# Fitting a minibinder to an HNH nuclease domain-containing protein

The binder covers a patch of short helical stretches, loops and strand residues, where a histidine, a leucine and a tyrosine lie among acidic side chains. This surface belongs to an HNH nuclease domain-containing protein from Aspergillaceae. All structures and binding effects described here are computed, and none has been measured.

Target sequence: MALHLEPNGLYLLLADRESSSTFHWGLCLAKSPTDGTIFNIINFPNRNVYSYEIKSNQKVITSRQYLLALKVGDLHPALHGPLETRLSQIPIQYSTRFHEAMTCRVWVKEALFALDDEGYIKLVENINGIEAEARFAAMLNKANGKRTVGKSRGYVL

Starting binder: ESPEEDLERLERDIDRVEDKMERDGPTPETQGALAALLDALDALFAGYPDLEVAHAAAKLREARQ

Co-folded model of the target and the binder:
Amino acid sequence: MALHLEPNGLYLLLADRESSSTFHWGLCLAKSPTDGTIFNIINFPNRNVYSYEIKSNQKVITSRQYLLALKVGDLHPALHGPLETRLSQIPIQYSTRFHEAMTCRVWVKEALFALDDEGYIKLVENINGIEAEARFAAMLNKANGKRTVGKSRGYVL
Amino acid sequence: ESPEEDLERLERDIDRVEDKMERDGPTPETQGALAALLDALDALFAGYPDLEVAHAAAKLREARQ
């Protein structure tokens, strides 16, 4: 069965890394069953400085690096622009909320908090729980040589 | 996407933002999100007046249950 995204869905996106002990974390706003806009922070080319990155028209389903897309929300197109603006405003700094130094994963956790806090999505589990759900699913996918698209247990429409 | 599916999605998102505003009070962020959704709802009903009438009737039936 071919993998597909639900258009207008917001997904956690976990990409494989050669280091194998961690994943690269981001968010994907699906625009079609195969493509979407990816939001993340990157520390390339300068590993000491994270910066916000937004990439439109990304072929998520056909990109083998993505082990997991895990749905966490669904947004009417009228909210897509506001969402992009809001995500660009998430501070790239130590997270006092989660007691963690900023990384791509911590940025995603802060983004999820803001989006839920402001009604873009509705989470019904704590963010650390959703993080664990995603990490476990991606770890299983890597171990089994698989890639999956699914829905988090931690959100409602 | 059909106008009926569009309306269903708009209503879900409006309800979600309004619930947040009711629980925690309005903020510039929730007010902006709601405004964008309400503009889209106005545009939908302007293009599909029969849908607006059907929607209003459904809301009345829902309220009486």
């Amino acid at each position: 069965m071919a993998l597909h995204l639900e258009p207008n869905g917001l997904y956690l996106l976990l990409a494989d890394r050669e280091s194998s002990s961690t994943f690269h974390w981001g968010l994907c706003l699906a625009k079609s069953p195969t493509d979407g806009t990816i939001f993340n922070i990157i520390n390339f080319p300068n590993r000491n400085v994270y910066s916000y990155e937004i990439k439109s028209n990304q072929k998520v389903i056909t990109s083998r690096q993505y082990l997991l897309a895990l749905k966490v929300g669904d947004l009417h197109p009228a909210l897509h622009g506001p969402l992009e603006t809001r995500l660009s405003q998430i501070p790239i700094q130590y997270s006092t909320r989660f007691h963690e130094a900023m990384t791509c994963r911590v940025w995603v956790k802060e983004a999820l908090f803001a989006l839920d806090d402001e009604g873009y999505i509705k989470l019904v589990e704590n963010i650390n729980g959703i993080e664990a759900e995603a990490r476990f699913a991606a770890m299983l996918n890597k171990a089994n040589g698989k890639r999956t698209v699914g829905k988090s247990r931690g959100y409602v429409l | 996407e059909s106008p009926e599916e569009d309306l269903e999605r708009l209503e879900r998102d409006i309800d979600r933002v309004e619930d947040k505003m009711e629980r925690d009070g309005p903020t510039p962020e929730t007010q902006g999100a709601l405004a964008a959704l309400l503009d889209a709802l106005d545009a939908l009903f302007a293009g599909y007046p029969d849908l607006e009438v059907a929607h209003a009737a459904a809301k009345l039936r829902e309220a009486r249950q």

The 65-residue binder meets the target with two helices. Each design mutates the parent sequence, meaning the best binder up to that point. Residues belong to the binder unless marked as the target's.

## The facing sides of helices 1 and 2

Problem: Val17 in helix 1 rests on target Gly119, and Ala33 in helix 2 grazes target Leu79 and Tyr120. What do Val17 to Ala and Ala33 to Leu do together?

Solution: The predicted effect is strongly negative, and no reliable complex emerges. This design alone cannot show which mutation is responsible.

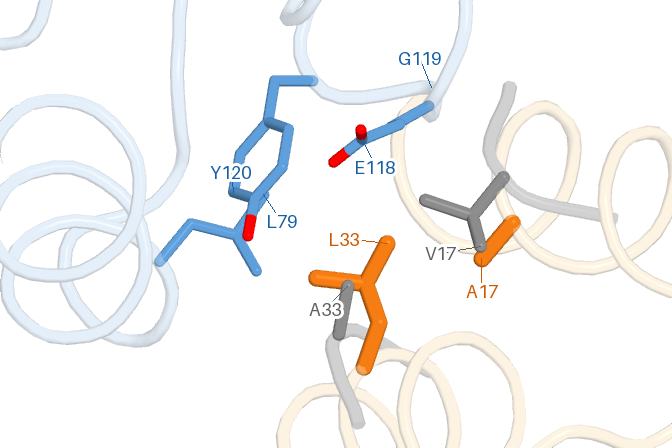
Val17 to Ala and Ala33 to Leu near target Leu79, Gly119 and Tyr120, with old side chains gray, new ones orange and target residues blue. Throughout, dashed lines are the polar contacts of just the one model drawn; the text goes by what most predictions agree on, which may be fewer bonds.

Problem: Arg9 in helix 1 touches target Asn8 and His76 and forms a salt bridge with target Asp74. How does Arg9 to Phe fare?

Solution: It has a large negative predicted effect, leaving the binder's placement uncertain. A rigid ring may fit this polar edge poorly.

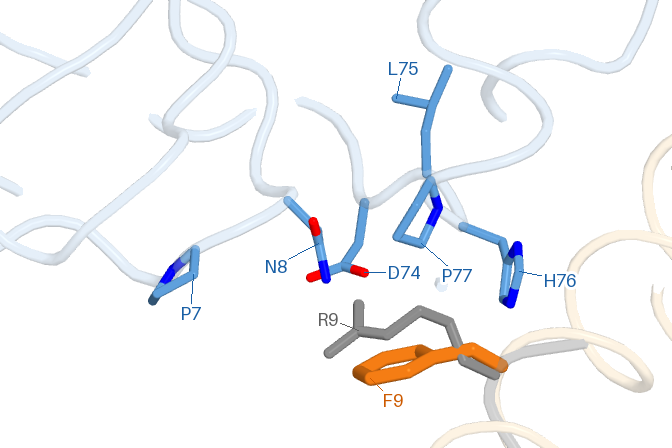
Arg9 to Phe, overlaid on the parent's pose, near target Asp74 and His76.

Problem: What if those same contacts are tested with Arg9 to Leu?

Solution: Again the predicted effect is strongly negative, with no dependable docking. In this parent sequence, the salt bridge may be hard to spare.

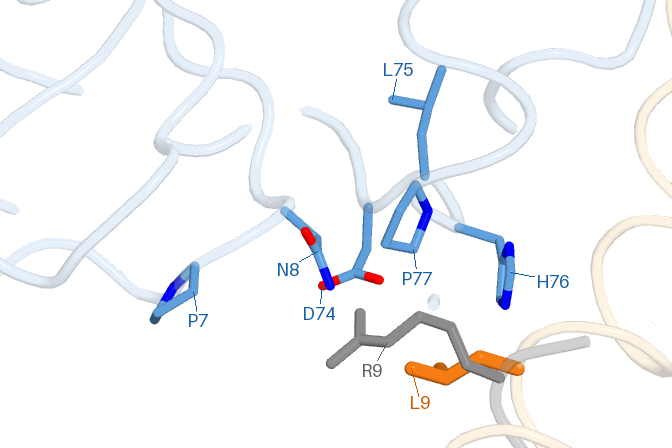
Arg9 to Leu beside target Asn8, Asp74 and His76.

Problem: Leu10 in helix 1 lies against target His76. What follows from Leu10 to Tyr?

Solution: The predicted effect is sharply negative. The binder finds no clear position, perhaps because tyrosine is too bulky beside the histidine.

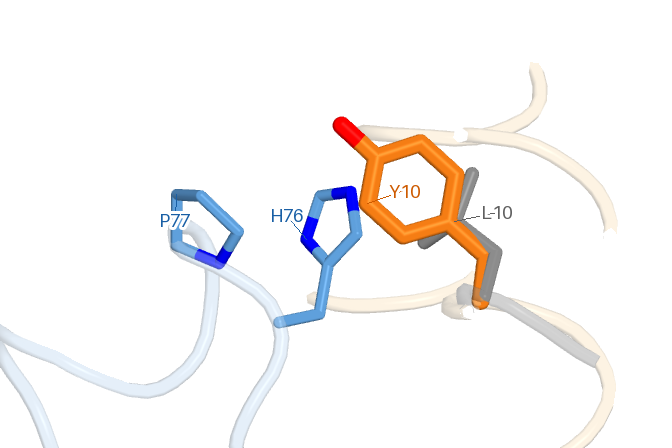
Leu10 to Tyr, overlaid on the parent's pose, near target His76 and Pro77.

Problem: Asp6 in helix 1 hydrogen-bonds to target His76, while Ala40 in helix 2 skims target His76 and Ala78. What about Asp6 to Glu with Ala40 to Glu?

Solution: A large negative effect is predicted, without a convincing complex. The longer acid may misplace the hydrogen bond, or Glu40 may crowd the interface.

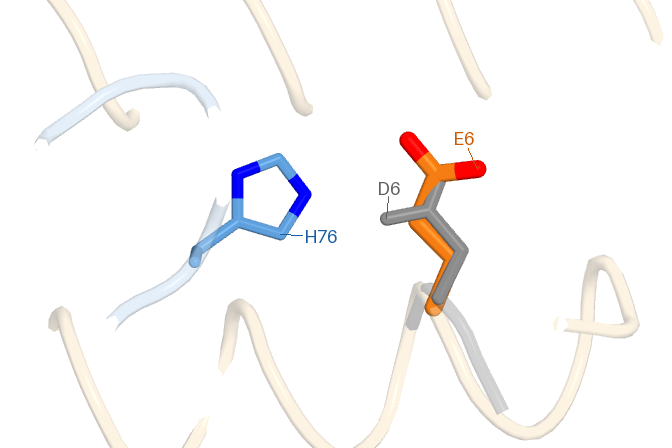
Asp6 to Glu, overlaid on the parent's pose, beside target His76.

Problem: Leu10 and helix 2's Leu37 both contact target His76, and Leu37 also meets target Leu79. How do Leu10 to Glu and Leu37 to Met perform?

Solution: Their predicted effect is strongly negative, and docking becomes uncertain. Burying a charge at position 10 is a plausible cost, though methionine may contribute.

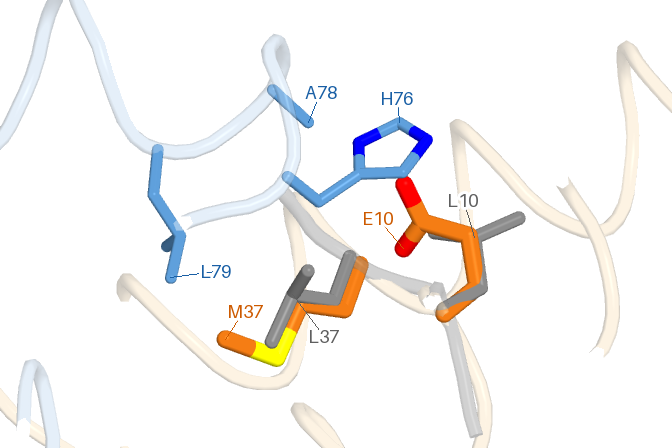
Leu10 to Glu and Leu37 to Met, overlaid on the parent's pose, near target His76 and Leu79.

Problem: What happens with Leu10 to Arg, against target His76, plus Ala33 to Ile, just within reach of target Leu79 and Tyr120?

Solution: The predicted effect is heavily negative, with no trustworthy arrangement. Either arginine's charge or isoleucine's branching could be responsible.

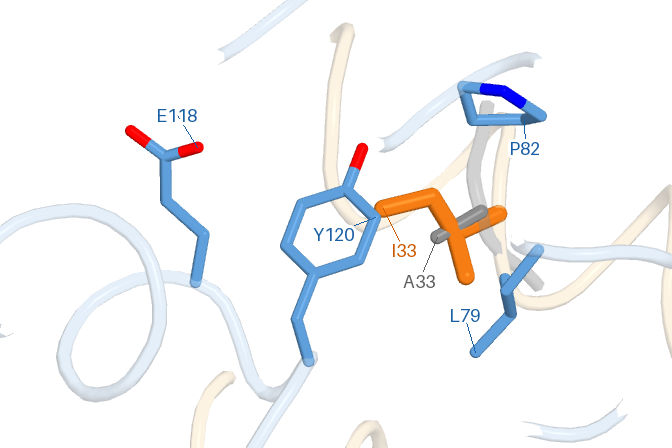
Ala33 to Ile, overlaid on the parent's pose, near target Leu79 and Tyr120.

Problem: Arg9 pairs with target Asp74, and Val17 touches target Gly119. What comes of Arg9 to Glu with Val17 to Lys?

Solution: The predicted effect is negative. Lys17 contacts target Tyr120 and bonds to the backbone of target Glu118, but Glu9 faces the like charge of target Asp74. Arg16 also loses its backbone bonds to target Asp74, Gly119 and Tyr120. These costs may outweigh the gains, which include a salt bridge from Arg23 to target Asp117.

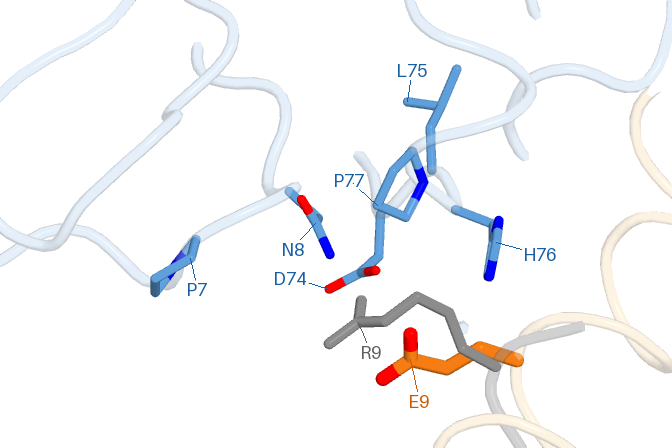
Arg9 to Glu beside target Asp74 and His76.

Problem: Ala33 scarcely reaches target Leu79 and Tyr120. What does Ala33 to Leu do alone?

Solution: The predicted effect is strongly positive, and this becomes the parent sequence. Leu33 nestles against target Leu79, Pro82 and Tyr120, probably filling a hydrophobic space that alanine leaves open. The earlier loss with this mutation therefore points to its companion, Val17 to Ala.

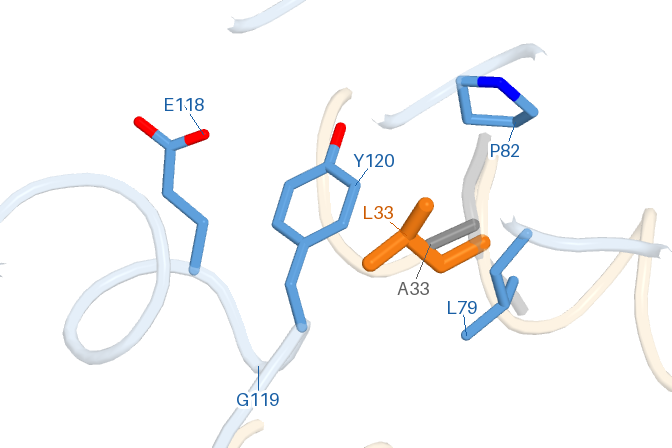
Ala33 to Leu among target Leu79, Pro82 and Tyr120.

## Helix 1 and the amino terminus

Problem: Arg12 in helix 1 forms a salt bridge with target Asp74 and touches target Leu157, while Val17 now only brushes target Gly119. What about Arg12 to Gln with Val17 to Ser?

Solution: The pair has a strongly negative predicted effect and no settled placement. Losing the charge pair, valine's nonpolar bulk, or both could explain it.

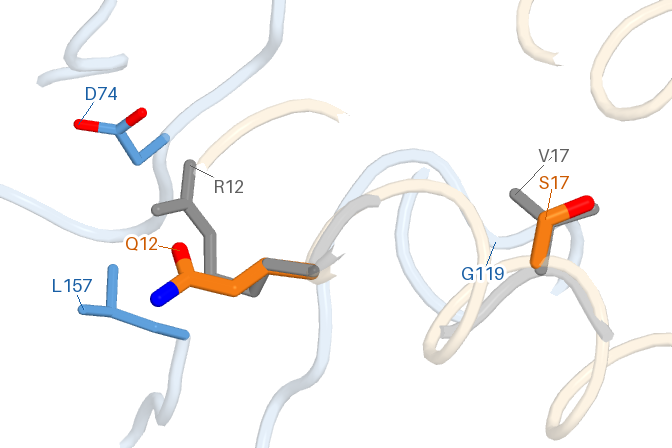
Arg12 to Gln and Val17 to Ser, overlaid on the parent's pose, near target Asp74, Gly119 and Leu157.

Problem: Glu1, in the terminal loop, grazes target Asn8, and Arg9 contacts target Asn8, Asp74 and His76. How do Glu1 to Met and Arg9 to Leu fare?

Solution: A positive effect is predicted, and both join Leu33 in the parent sequence. Met1 lies on target Pro77, Leu9 lies on target His76, and Arg12 gains a backbone bond to target Asp74. Since Leu9 alone fares badly in the starting binder, its value seems to depend on Met1, Leu33 or both.

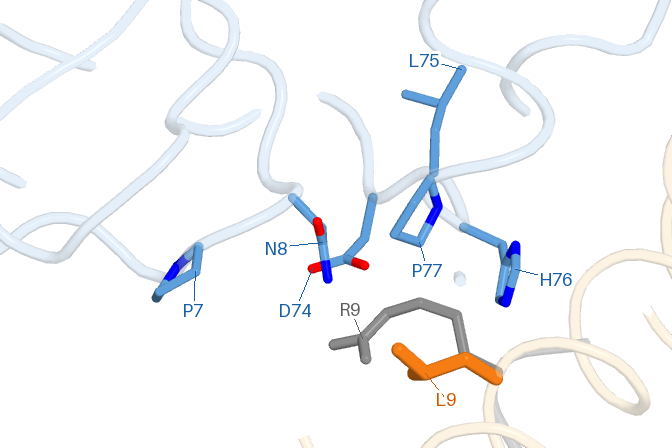
Arg9 to Leu near target Asp74, His76 and Pro77.

## The middle of the interface and its flanks

Problem: Leu10 presses on target His76, and Ala40 lightly touches target His76 and Ala78. What do Leu10 to Arg and Ala40 to Gly bring?

Solution: The predicted effect is strongly negative, with no reliable docking. Every design replacing Leu10 fares poorly, suggesting that its fit matters, though glycine may also loosen helix 2.

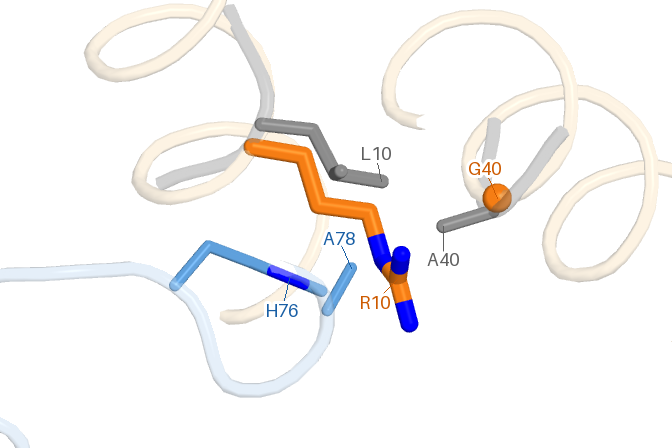
Leu10 to Arg and Ala40 to Gly, overlaid on the parent's pose, near target His76 and Ala78.

Problem: Leu33 now covers target Leu79, Gly119 and Tyr120, and Leu37 also meets target Leu79. What results from Leu33 to Ile with Leu37 to Phe?

Solution: A large negative effect is predicted, and the complex is unresolved. Both replacements are hydrophobic, so shape probably matters at one or both sites.

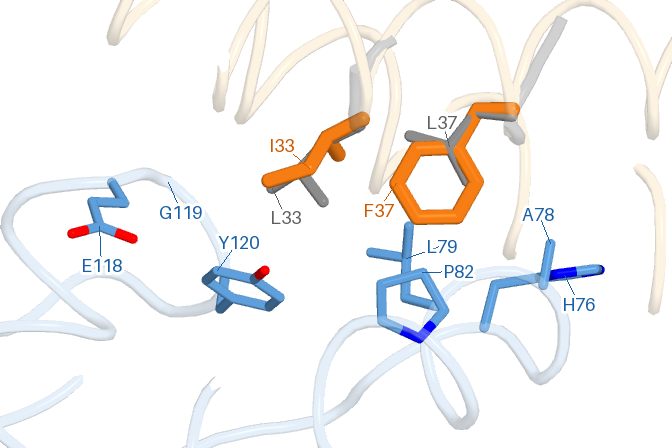
Leu33 to Ile and Leu37 to Phe, overlaid on the parent's pose, around target Leu79 and Tyr120.

Problem: Glu29 in helix 2 sits against target Glu118. What does Glu29 to Arg change?

Solution: The predicted effect is about neutral, so the parent sequence stays. Arg29 forms a salt bridge with target Glu118 but also approaches target Arg86, and attraction and repulsion may cancel.

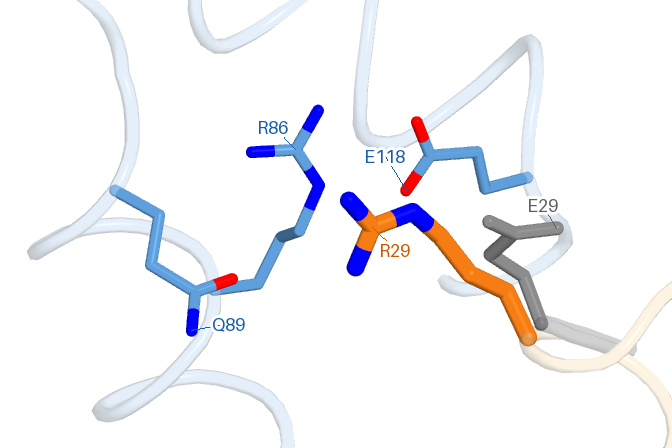
Glu29 to Arg near target Arg86 and Glu118.

Problem: Arg12 holds both the side chain and backbone of target Asp74 and touches target Leu157. How does Arg12 to Met compare?

Solution: Its predicted effect is negative. Met12 keeps the contact with target Leu157 but cannot supply the salt bridge or hydrogen bond, which likely explains the decline.

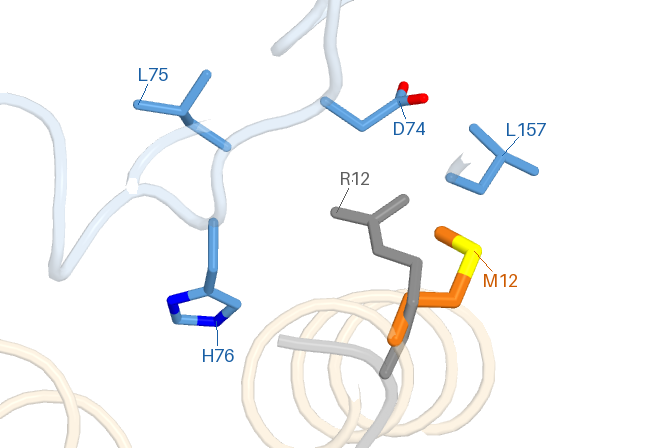
Arg12 to Met beside target Asp74 and Leu157.

Problem: Leu33 rests on target Leu79, Gly119 and Tyr120. What happens with Leu33 to Glu?

Solution: The predicted effect is sharply negative, and no credible complex forms. This largely nonpolar spot probably cannot repay the cost of stripping water from a carboxylate.

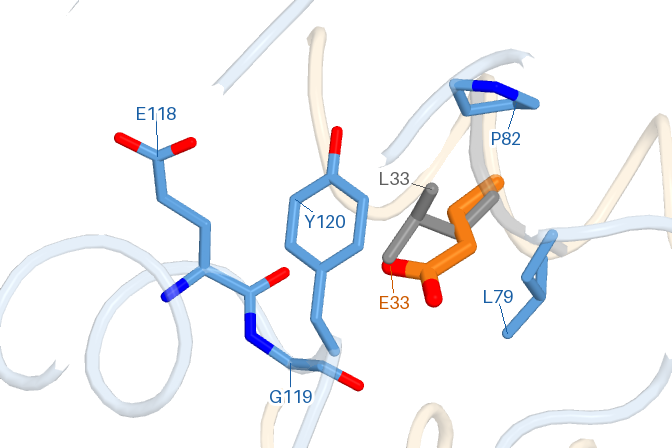
Leu33 to Glu, overlaid on the parent's pose, near target Leu79 and Tyr120.

Problem: Gln31 and Leu41 in helix 2 make no lasting target contact. What about Gln31 to Glu with Leu41 to Arg?

Solution: The prediction is essentially unchanged, and neither mutation is kept. Neither new side chain engages the target steadily, which may explain the tolerance.

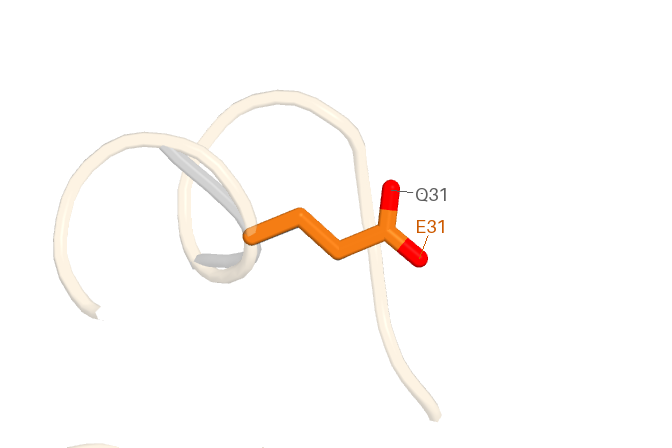
Gln31 to Glu, with no target residue close enough to draw.

Problem: Leu37 leans on target Leu79. What does Leu37 to Val do?

Solution: The predicted effect is strongly negative. Val37 still reaches target Leu79, but the binder shifts and Arg12 loses its backbone bond to target Asp74. Leucine's length may set the spacing for other contacts.

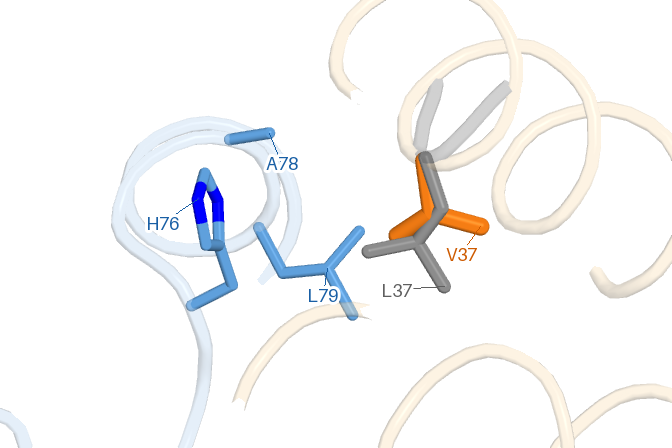
Leu37 to Val near target His76, Ala78 and Leu79.

Problem: Leu9 lies against target His76. How does Leu9 to Gln fare?

Solution: A negative effect is predicted. Gln9 hydrogen-bonds to target Asn8, Asp74 and the backbone of target Leu75, but Arg12 loses its hold on target Asp74. The new bonds may displace a more valuable interaction.

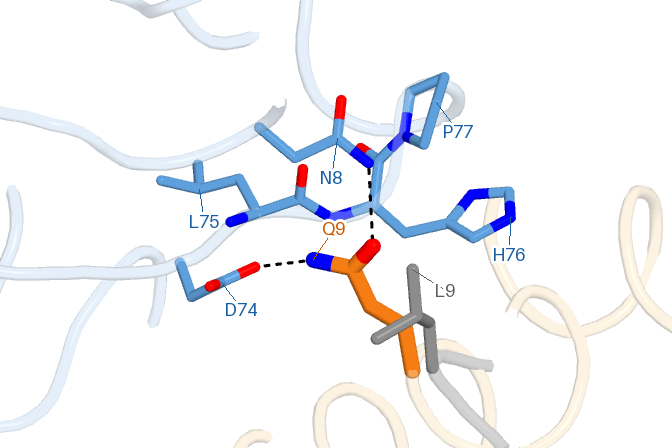
Leu9 to Gln among target Asn8, Asp74, Leu75 and His76.

## The whole interface

The best design carries Glu1 to Met, Arg9 to Leu and Ala33 to Leu. Relative to the starting binder, their combined predicted effect is strongly positive, and the interface is modelled with confidence.

Final binder: MSPEEDLELLERDIDRVEDKMERDGPTPETQGLLAALLDALDALFAGYPDLEVAHAAAKLREARQ

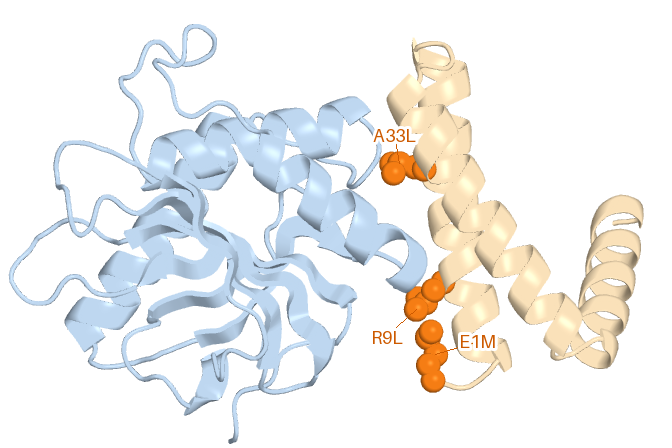
The final complex, with the target pale blue, the binder pale orange and side chains that differ from the start as orange spheres.

The predictions favor a center built from leucines: Leu10 against target His76, Leu33 against target Leu79 and Tyr120, and Leu37 against target Leu79. Leu33 gives the clearest individual gain, while Met1 and Leu9 help as a pair in its presence. Val17 appears worth keeping despite its light contact.

Around this center, they favor arginine at position 12, with free access to target Asp74. The best model also keeps hydrogen bonds from Asp6 and Asp13 to target His76, and from Arg16 to the backbone of target Gly119 and Tyr120, though no design tests these individually.

They disfavor charged, aromatic or shorter replacements among the central leucines, and polar side chains at position 9 that repel target Asp74 or compete for it. The charge changes tried at positions 29, 31 and 41 offer no predicted advantage.